# Mutations in a nanobody designed against a PPOX class oxidoreductase

The target is a PPOX class F420-dependent oxidoreductase from a Chloroflexota bacterium.

Target sequence: MTASAIPVRLTEAMLVDLVTFRGNGTPVHTPVLSTPRGATLLVRTHHTAGKLKRIRQRPVVEVAPCDGRGRLIGPARPGTARILPASETDECLDLLHARHGLIGRLATVLRHVRGMRDVIIEVSAS

Starting nanobody, numbered sequentially along the chain: QVQLVESGGGLVQPGRSLRLSCAASGYDFTFARMAWYRQAPGKQRELVASIFLDGSTNYADSVKGRFTISRDNGKNTVYLQMNSLKPEDTAVYYCNVSYRSYWGQGTQVTVSS

Predicted complex (target, then binder):
């Protein structure tokens, strides 16, 4: 009855657990929609998200494939996060919408109606 | 799956030192963060020290100046040098890595006269 599960690779995962760190070193786990771009991983968030403040203070992060409940379904990898400039946001959103379909688009529309601006985080291998 | 094995605990008198080690196995990757936590009887588990892949560290106020965290990335091992031990440092010490759910079994540190 136990299936032999192959860990989902980061490039195959629709969701990743993005781990950022508070100033005191405490980890904060955030499941996020992701899409690969070349050798990096793109993650969408909004301009007031706490993870942006944490990344500005400490760009060291960790990412792991996860399910909708945030349970890990593959191995974690260390990474370095970079907050992309606004000029790159639309292109990156197009990639995310192509990967995640109508659900991704509806989430973006809802955020815009509430006055929220999207911000893209690029995660590179450490 | 990751296995974490702590060692180095024991019974010591106040003012003495101990060095804890925690080796991670079953995993080929260097963790972004390695940390030591402790839990005293009847208390919540608390973060003692963290060390990050870029070498930066954090310490709880109660241990600053007395404890030093370090890591050997080639061995996926984290250390905690504990100097000037006090009875309030008595606890089970656990190592933890950055993503959730991987904890060691812990190592007991008892500081008593």
């Amino acid at each position: 009855m136990t299936a032999s599960a192959i860990p989902v690779r980061l490039t195959e995962a629709m969701l990743v657990d993005l781990v950022t760190f508070r100033g005191n070193g405490t980890p904060v786990h955030t499941p996020v929609l992701s899409t690969p771009r070349g050798a990096t991983l793109l993650v969408r968030t909004h301009h007031t998200a706490g993870k942006l403040k944490r990344i500005r203070q400490r760009p060291v992060v960790e990412v792991a494939p996860c399910d909708g409940r945030g349970r890990l379904i593959g191995p974690a990898r260390p990474g370095t996060a970079r907050i992309l400039p606004a000029s790159e946001t639309d292109e990156c959103l197009d990639l995310l919408h192509a990967r995640h379909g109508l659900i991704g688009r509806l989430a973006t529309v809802l955020r815009h109606v509430r006055g929220m601006r999207d911000v893209i985080i690029e995660v590179s291998a450490s | 799956q990751v296995q974490l094995v702590e060692s180095g605990g024991g019974l010591v008198q106040p003012g003495r030192s101990l060095r804890l080690s925690c080796a991670a196995s079953g995993y080929d990757f260097t963790f972004a963060r390695m940390a030591w936590y402790r839990q005293a009887p009847g208390k919540q588990r608390e973060l003692v020290a963290s060390i990050f892949l870029d070498g930066s560290t954090n310490y709880a106020d109660s241990v600053k100046g007395r404890f030093t965290i370090s890591r050997d990335n080639g061995k996926n091992t984290v250390y905690l040098q504990m100097n000037s031990l006090k009875p309030e440092d008595t606890a089970v010490y656990y190592c933890n890595v950055s993503y959730r759910s991987y904890w060691g079994q812990g190592t007991q540190v008892t500081v008593s006269s």

All structures and binding effects here are computed rather than measured, and may be mistaken.

1. Given tyrosine 27 to phenylalanine and phenylalanine 29 to isoleucine, the model expects greatly diminished binding. In the starting design, our first template, these CDR1 residues rest on the target's Pro75 and Arg77 respectively, and Tyr27 hydrogen-bonds to the target's Ala76 backbone. The mutations remove a hydroxyl and an aromatic ring, and either loss could be why the mutant cannot be placed reliably.

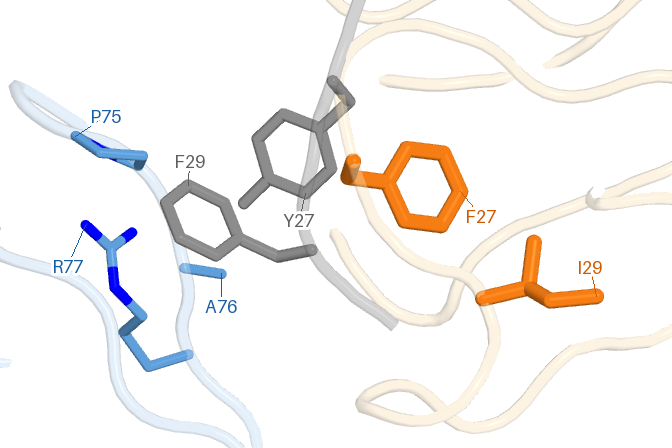
Tyrosine 27 to phenylalanine and phenylalanine 29 to isoleucine, laid onto the template's pose near the target's Pro75, Ala76 and Arg77, with old side chains gray, new ones orange and target residues blue. These views use one predicted model apiece and draw its polar contacts as dashes; a bond that most other predictions lack is treated as absent in the text.

2. If serine 56 to glutamine and arginine 100 to glutamate are introduced, the target is predicted to find the nanobody a much looser partner. Ser56 in CDR2 only grazes the target's Arg58, whereas Arg100 in CDR3 lies against its His29 and hydrogen-bonds to its Gly70 backbone. Glutamate cannot donate that bond, a plausible cost, though no dependable complex emerges to check.

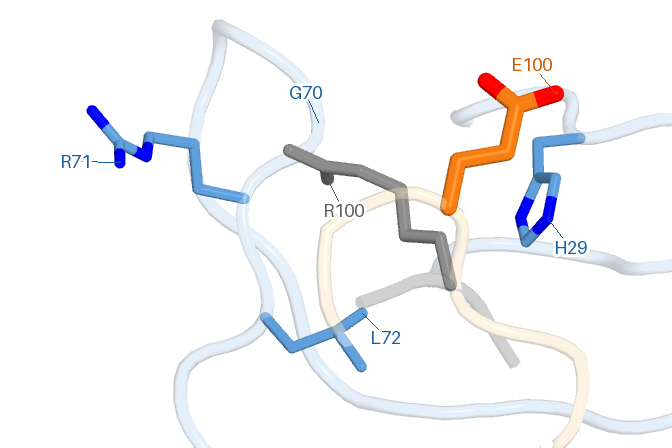
Arginine 100 to glutamate, near the target's His29, Gly70, Arg71 and Leu72.

3. Per the model, phenylalanine 29 to serine with leucine 53 to tyrosine probably boosts affinity. Phe29 leaned on the target's Arg77; the small serine instead nestles against Pro75 and Ala76, hydrogen-bonding to the latter's backbone. Tyr53 in CDR2 keeps leucine's contact with the target's Pro78. The binder's Tyr27 also gains the target's Pro7, Leu72 and Ile73, suggesting that CDR1 seats more closely. Both mutations enter the template.

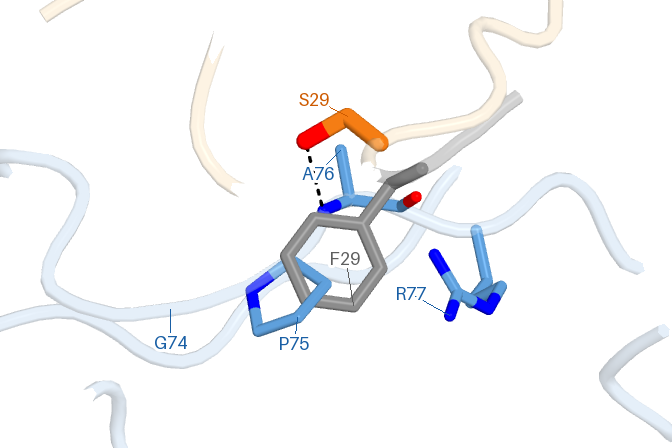
Phenylalanine 29 to serine, with the old binder laid onto the new pose, beside the target's Gly74 through Arg77.

4. With phenylalanine 31 to glutamate and serine 98 to glutamate, the model expects far weaker binding. Phe31 in CDR1 covered the target's Ala76, while Ser98 in CDR3 hydrogen-bonded to its His29 and Glu62. The nanobody now docks differently, with Glu31 finding no lasting partner and Glu98 just brushing the target's Leu72. A carboxylate so near the target's Glu62 would likely be repelled. The template stays.

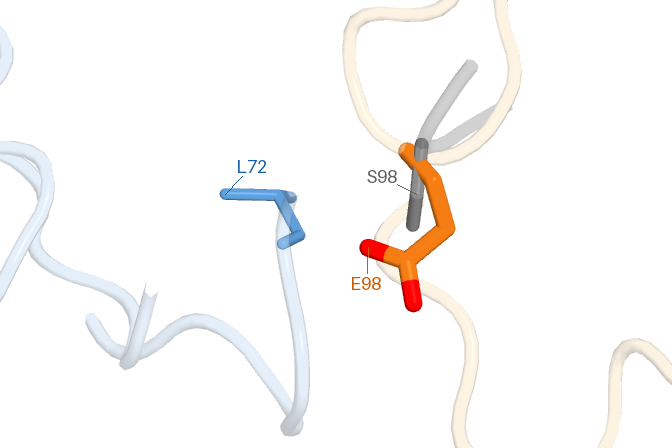
Serine 98 to glutamate, with the old binder laid onto the new pose, near the target's Leu72.

5. Engineer in arginine 33 to phenylalanine and phenylalanine 52 to isoleucine, and the predicted result is a much tighter partner. Phe33 in CDR1 gives up arginine's hydrogen bond to the target's Gly25 backbone but still meets Phe21 and Pro27, nonpolar rings that plausibly prefer an uncharged aromatic neighbor. Ile52 in CDR2 retains the target's Phe21, Gly25 and Arg58 and adds Val60. The binder's Asp54 gains a salt bridge to the target's Arg58, although the binder's Ser56 and Tyr99 lose hydrogen bonds. The mutations share the credit, and this mutant becomes the template.

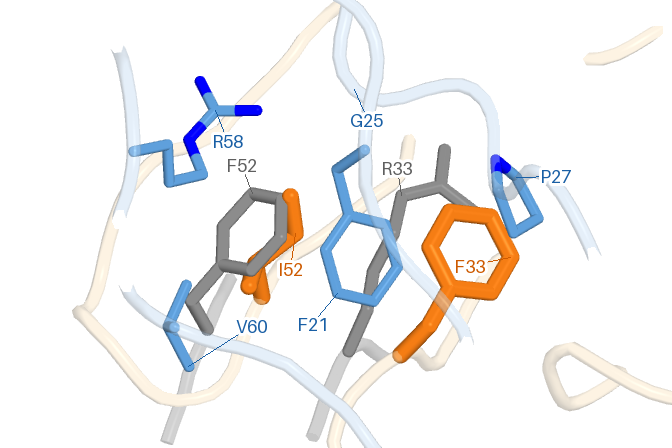
Arginine 33 to phenylalanine and phenylalanine 52 to isoleucine, against the target's Phe21, Gly25, Pro27, Arg58 and Val60.

6. According to the model, tyrosine 27 to phenylalanine with aspartate 54 to asparagine probably lowers affinity sharply. Tyr27 lay across the target's Pro7 and its loop from Leu72 to Pro75, and Asp54 paired with its Arg58. The nanobody shifts, neither replacement stays in contact, and the binder's Asp28 and Ser29 lose their backbone-directed hydrogen bonds. Neutral asparagine cannot form the salt bridge, but the missing hydroxyl may also matter.

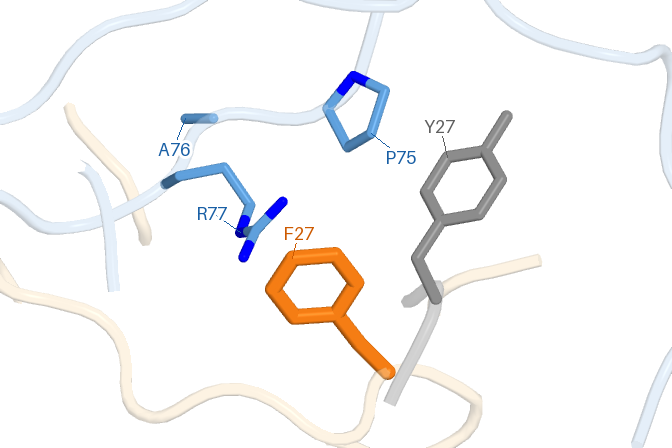
Tyrosine 27 to phenylalanine, with the old binder laid onto the new pose, near the target's Pro75, Ala76 and Arg77.

7. Given phenylalanine 31 to leucine and tyrosine 99 to glutamate, computed binding is greatly diminished. In the template, Phe31 touches the target's Ala76, and Tyr99 in CDR3 rests on its His29 and Leu72 while hydrogen-bonding to Asp17. Both rings are now gone, and with no trustworthy placement for the mutant we cannot tell which is missed.

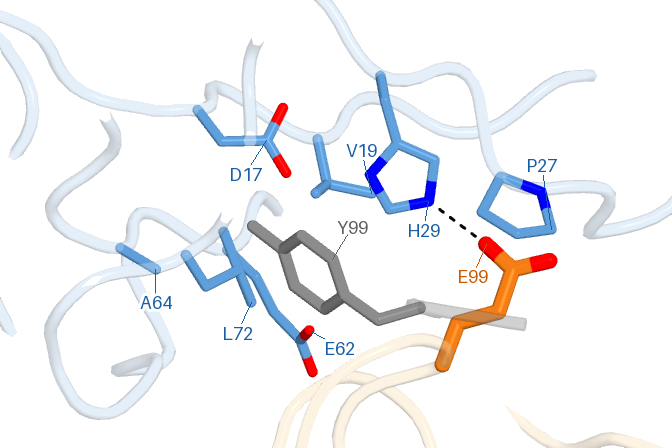
Tyrosine 99 to glutamate, among target residues including Asp17, His29, Glu62 and Leu72.

8. If we make isoleucine 52 to valine and tyrosine 99 to aspartate, the target is expected to find an essentially unchanged partner. The shorter Val52 keeps the target's Phe21 and Val60 but lets go of Gly25 and Arg58. Asp99 abandons tyrosine's partners for the target's Pro27. New contacts from the binder's Phe31, Ala32 and Phe33 may compensate. Tyr99 thus looks dispensable here, which points suspicion at Leu31 in mutant 7. Neither mutation is carried forward.

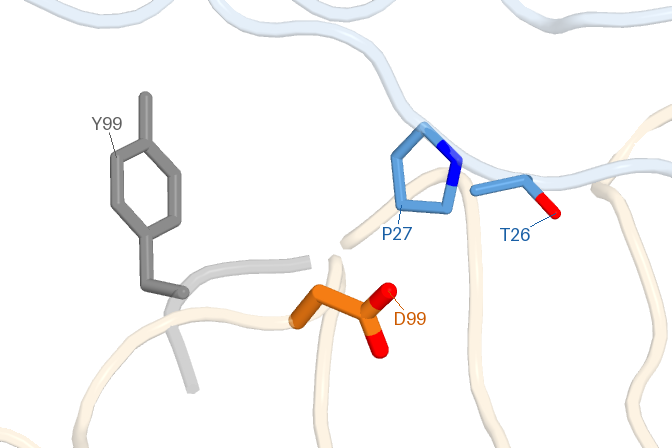
Tyrosine 99 to aspartate, with the old binder laid onto the new pose, beside the target's Thr26 and Pro27.

9. Per the model, isoleucine 52 to methionine with tyrosine 99 to phenylalanine probably cuts affinity severely. Met52 holds only the target's Phe21 and Val60, and Phe99 moves to its Pro27. Those are the same partners as in mutant 8, so they do not explain the difference. One clue is that the binder's Asp54 now loses its salt bridge, perhaps because unbranched methionine supports CDR2 differently.

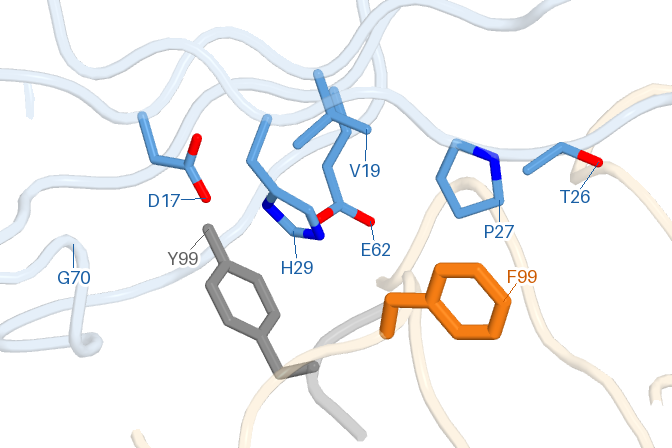
Tyrosine 99 to phenylalanine, with target residues including Asp17, Thr26, Pro27 and His29.

10. For phenylalanine 33 to asparagine and serine 98 to glutamine, the model anticipates much poorer binding. The first puts a polar amide where a ring met the target's Phe21 and Pro27. The second lengthens a side chain that fitted beside the target's Pro27 and hydrogen-bonded to Glu62. Either could be disruptive, and the mutant's position on the target is unresolved.

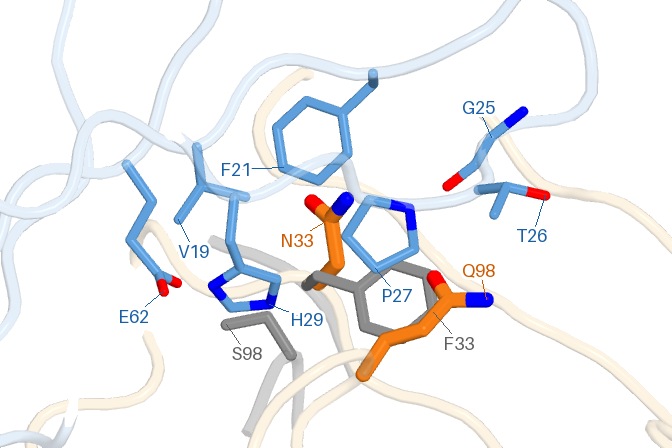
Phenylalanine 33 to asparagine and serine 98 to glutamine, laid onto the template's pose near the target's Phe21, Pro27, His29 and Glu62.

11. Should tyrosine 27 to aspartate and alanine 32 to serine be built in, the nanobody is predicted to be a looser partner. Asp27 scarcely reaches the target's Pro75, forfeiting tyrosine's broad footprint. Ser32 in CDR1 keeps its main-chain bond to the target's Glu62 and trades contact with Pro78 for Phe21 and a hydrogen bond to the Val61 backbone. The binder's Asp28 gains a salt bridge to the target's Arg77, but its Asp54 loses one. The polar gains apparently fall short of the losses.

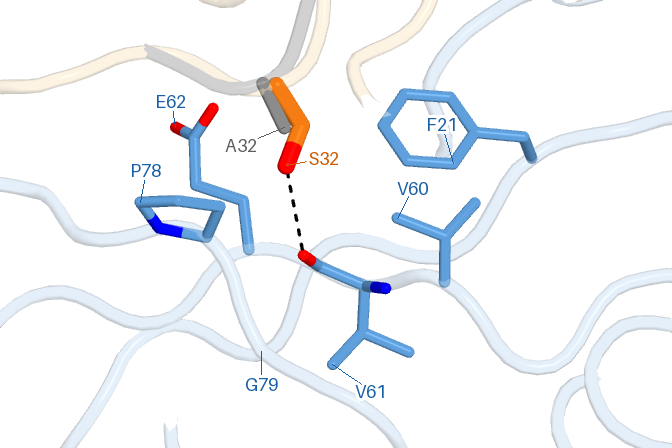
Alanine 32 to serine, near the target's Phe21, Val61, Glu62 and Pro78.

12. By the model's estimate, aspartate 28 to glutamate with serine 50 to alanine lowers affinity drastically. Asp28 in CDR1 bonds to the target's Arg77 through its own backbone, which glutamate shares, and Ser50 in CDR2 merely skims the target's Asn24. The mutant finds no convincing binding mode, and these contacts do not tell us why.

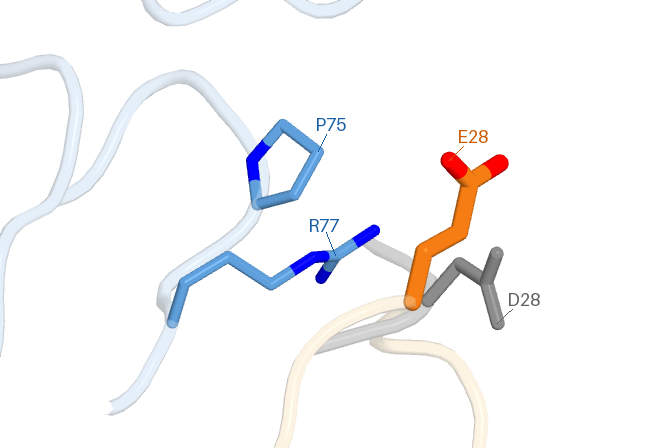
Aspartate 28 to glutamate, laid onto the template's pose beside the target's Pro75 and Arg77.

13. Given serine 29 to phenylalanine and phenylalanine 33 to leucine, the model expects a steep drop in binding. Restoring Phe29 removes serine's hydrogen bond to the target's Ala76 backbone and may crowd that loop. Leucine offers the target's Phe21 and Pro27 a nonpolar partner but no flat ring. The modelled complex is too uncertain to separate these effects.

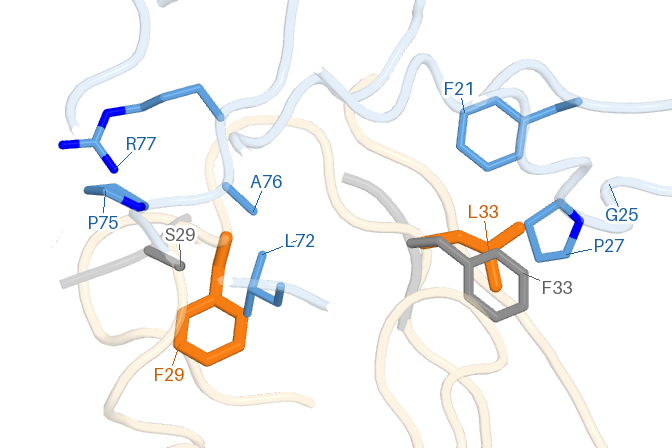
Serine 29 to phenylalanine and phenylalanine 33 to leucine, laid onto the template's pose near the target's Phe21, Pro27, Pro75 and Ala76.

14. If phenylalanine 31 to isoleucine and alanine 32 to methionine go in, the target is predicted to hold the nanobody far more loosely. Ile31 comes away from the target's Ala76. Met32 touches the target's Val60, Glu62 and Pro78 but lacks alanine's backbone hydrogen bond to Glu62. The nanobody slides, and its Tyr27 loses the target's Pro7, Leu72 and Ile73, as though the longer side chain props CDR1 away.

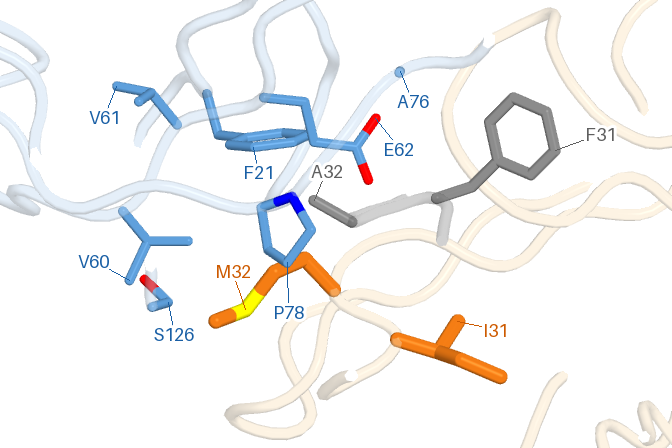
Phenylalanine 31 to isoleucine and alanine 32 to methionine, near the target's Val60, Glu62, Ala76 and Pro78.

15. Per the model, aspartate 54 to glutamate with serine 98 to tyrosine probably reduces affinity. Glu54 preserves both the salt bridge to the target's Arg58 and the contact with Val60. Tyr98 spreads over the target's Val19, His29, Glu62, Ala64, Leu72 and Ala76 and hydrogen-bonds to Asp17. However, serine's bonds to His29 and Glu62 disappear, and the binder's Tyr99 is displaced toward the target's Thr26 and Pro27. The larger footprint seems not to repay that exchange.

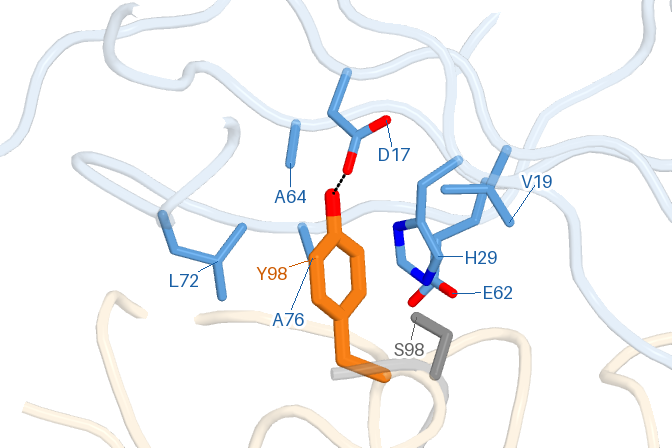
Serine 98 to tyrosine, among the target's Asp17, Val19, His29, Glu62, Ala64, Leu72 and Ala76.

16. With tyrosine 27 to valine and aspartate 54 to phenylalanine, expected binding is greatly diminished. Valine is probably too short to span the target's Pro7 and the loop around Ile73, and phenylalanine has no charge to offer the target's Arg58. The model cannot settle on an arrangement for this mutant.

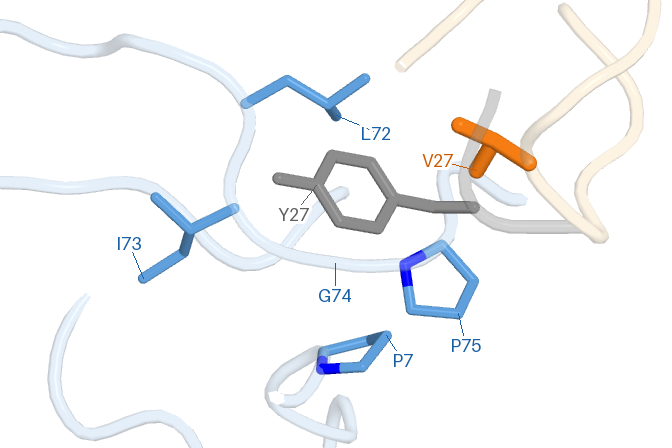
Tyrosine 27 to valine, laid onto the template's pose by the target's Pro7 and Leu72 through Pro75.

17. Introduce phenylalanine 33 to serine and asparagine 58 to glycine, and the forecast is a much looser partner. Serine would leave the target's Phe21 and Pro27 largely uncovered. Glycine removes the CDR2 amide that lay against the target's Asn24 and hydrogen-bonded to its backbone. Both losses could contribute, but there is no credible complex to inspect.

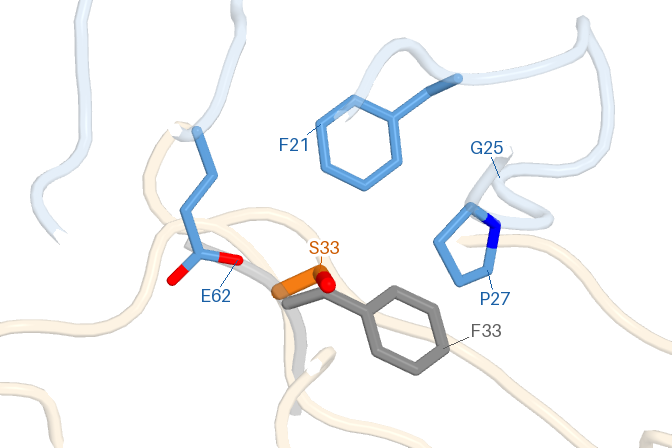
Phenylalanine 33 to serine, near the target's Phe21, Gly25, Pro27 and Glu62.

18. In the model, alanine 32 to glycine with isoleucine 52 to leucine probably lowers affinity markedly. Gly32 keeps the backbone bond to the target's Glu62 but has no methyl to rest against it or Pro78. Leu52 retains the target's Phe21 and Arg58 while losing Gly25 and Val60. The binder's Arg100 gains a salt bridge to the target's Asp17, yet Asp54 loses its own, as it did alongside Met52. Branching close to the backbone may matter at position 52.

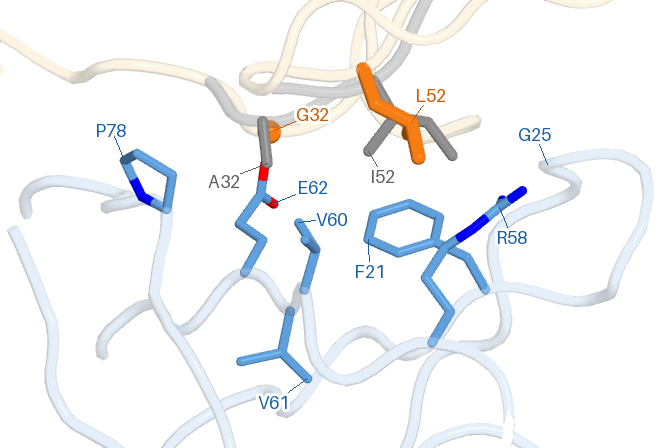
Alanine 32 to glycine and isoleucine 52 to leucine, near the target's Phe21, Arg58, Val60, Glu62 and Pro78.

19. Given tyrosine 27 to leucine and isoleucine 52 to glutamine, the model would expect far weaker binding. Leucine lacks the ring that lay along the target's Leu72 to Pro75, and glutamine brings a polar amide to the target's nonpolar Phe21 and Val60. Both look like poor matches, although the mutant's docking is too doubtful to apportion blame.

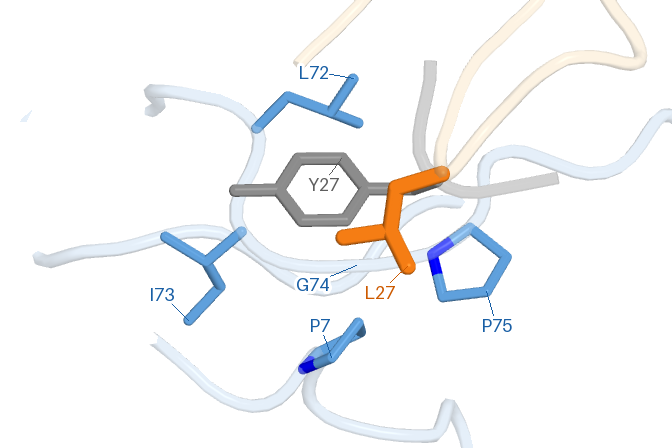
Tyrosine 27 to leucine, laid onto the template's pose by the target's Pro7 and Leu72 through Pro75.

The best design overall is mutant 5, which has a confidently modelled interface and is predicted to bind far better than the start. It carries phenylalanine 29 to serine, arginine 33 to phenylalanine, phenylalanine 52 to isoleucine and leucine 53 to tyrosine.

Final sequence: QVQLVESGGGLVQPGRSLRLSCAASGYDSTFAFMAWYRQAPGKQRELVASIIYDGSTNYADSVKGRFTISRDNGKNTVYLQMNSLKPEDTAVYYCNVSYRSYWGQGTQVTVSS

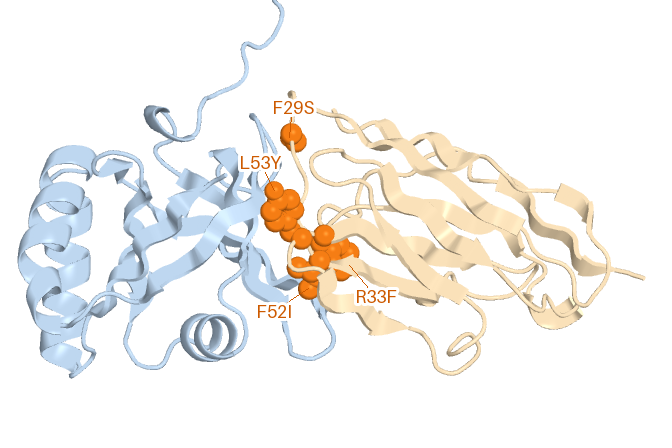
The whole final complex, with the target pale blue, the binder pale orange and the side chains that differ from the start as orange spheres.

Because the mutations came in pairs, preferences at individual positions are inferences. The predictions favor a CDR1 that lies closely along the target from Leu72 to Pro78. That means a broad tyrosine at binder position 27, a small hydrogen-bonding serine at 29, phenylalanine at 31 and a compact alanine at 32. The binder's Asp28, Thr30 and Ala32 add main-chain bonds to the target's Arg77, Ala76 and Glu62 respectively.

Over the target's Phe21, Pro27 and Val60, the predictions favor an aromatic ring at binder position 33 and a beta-branched hydrophobe at 52, isoleucine or possibly valine. Nearby, the binder's Tyr53 covers the target's Pro78, an acid at 54 answers the target's Arg58, and the binder's Asn58 bonds to the target's Asn24 backbone. In CDR3, a small serine at 98 suits the target's His29 and Glu62, while position 99 can accept aspartate in at least one setting.

The predictions argue against replacing the binder's rings at 27, 31 or 33, adding bulk at 29, 32 or 98, removing the charge at 54, or reversing it at 100. Extra contacts elsewhere do not appear to make up for disturbing this fit.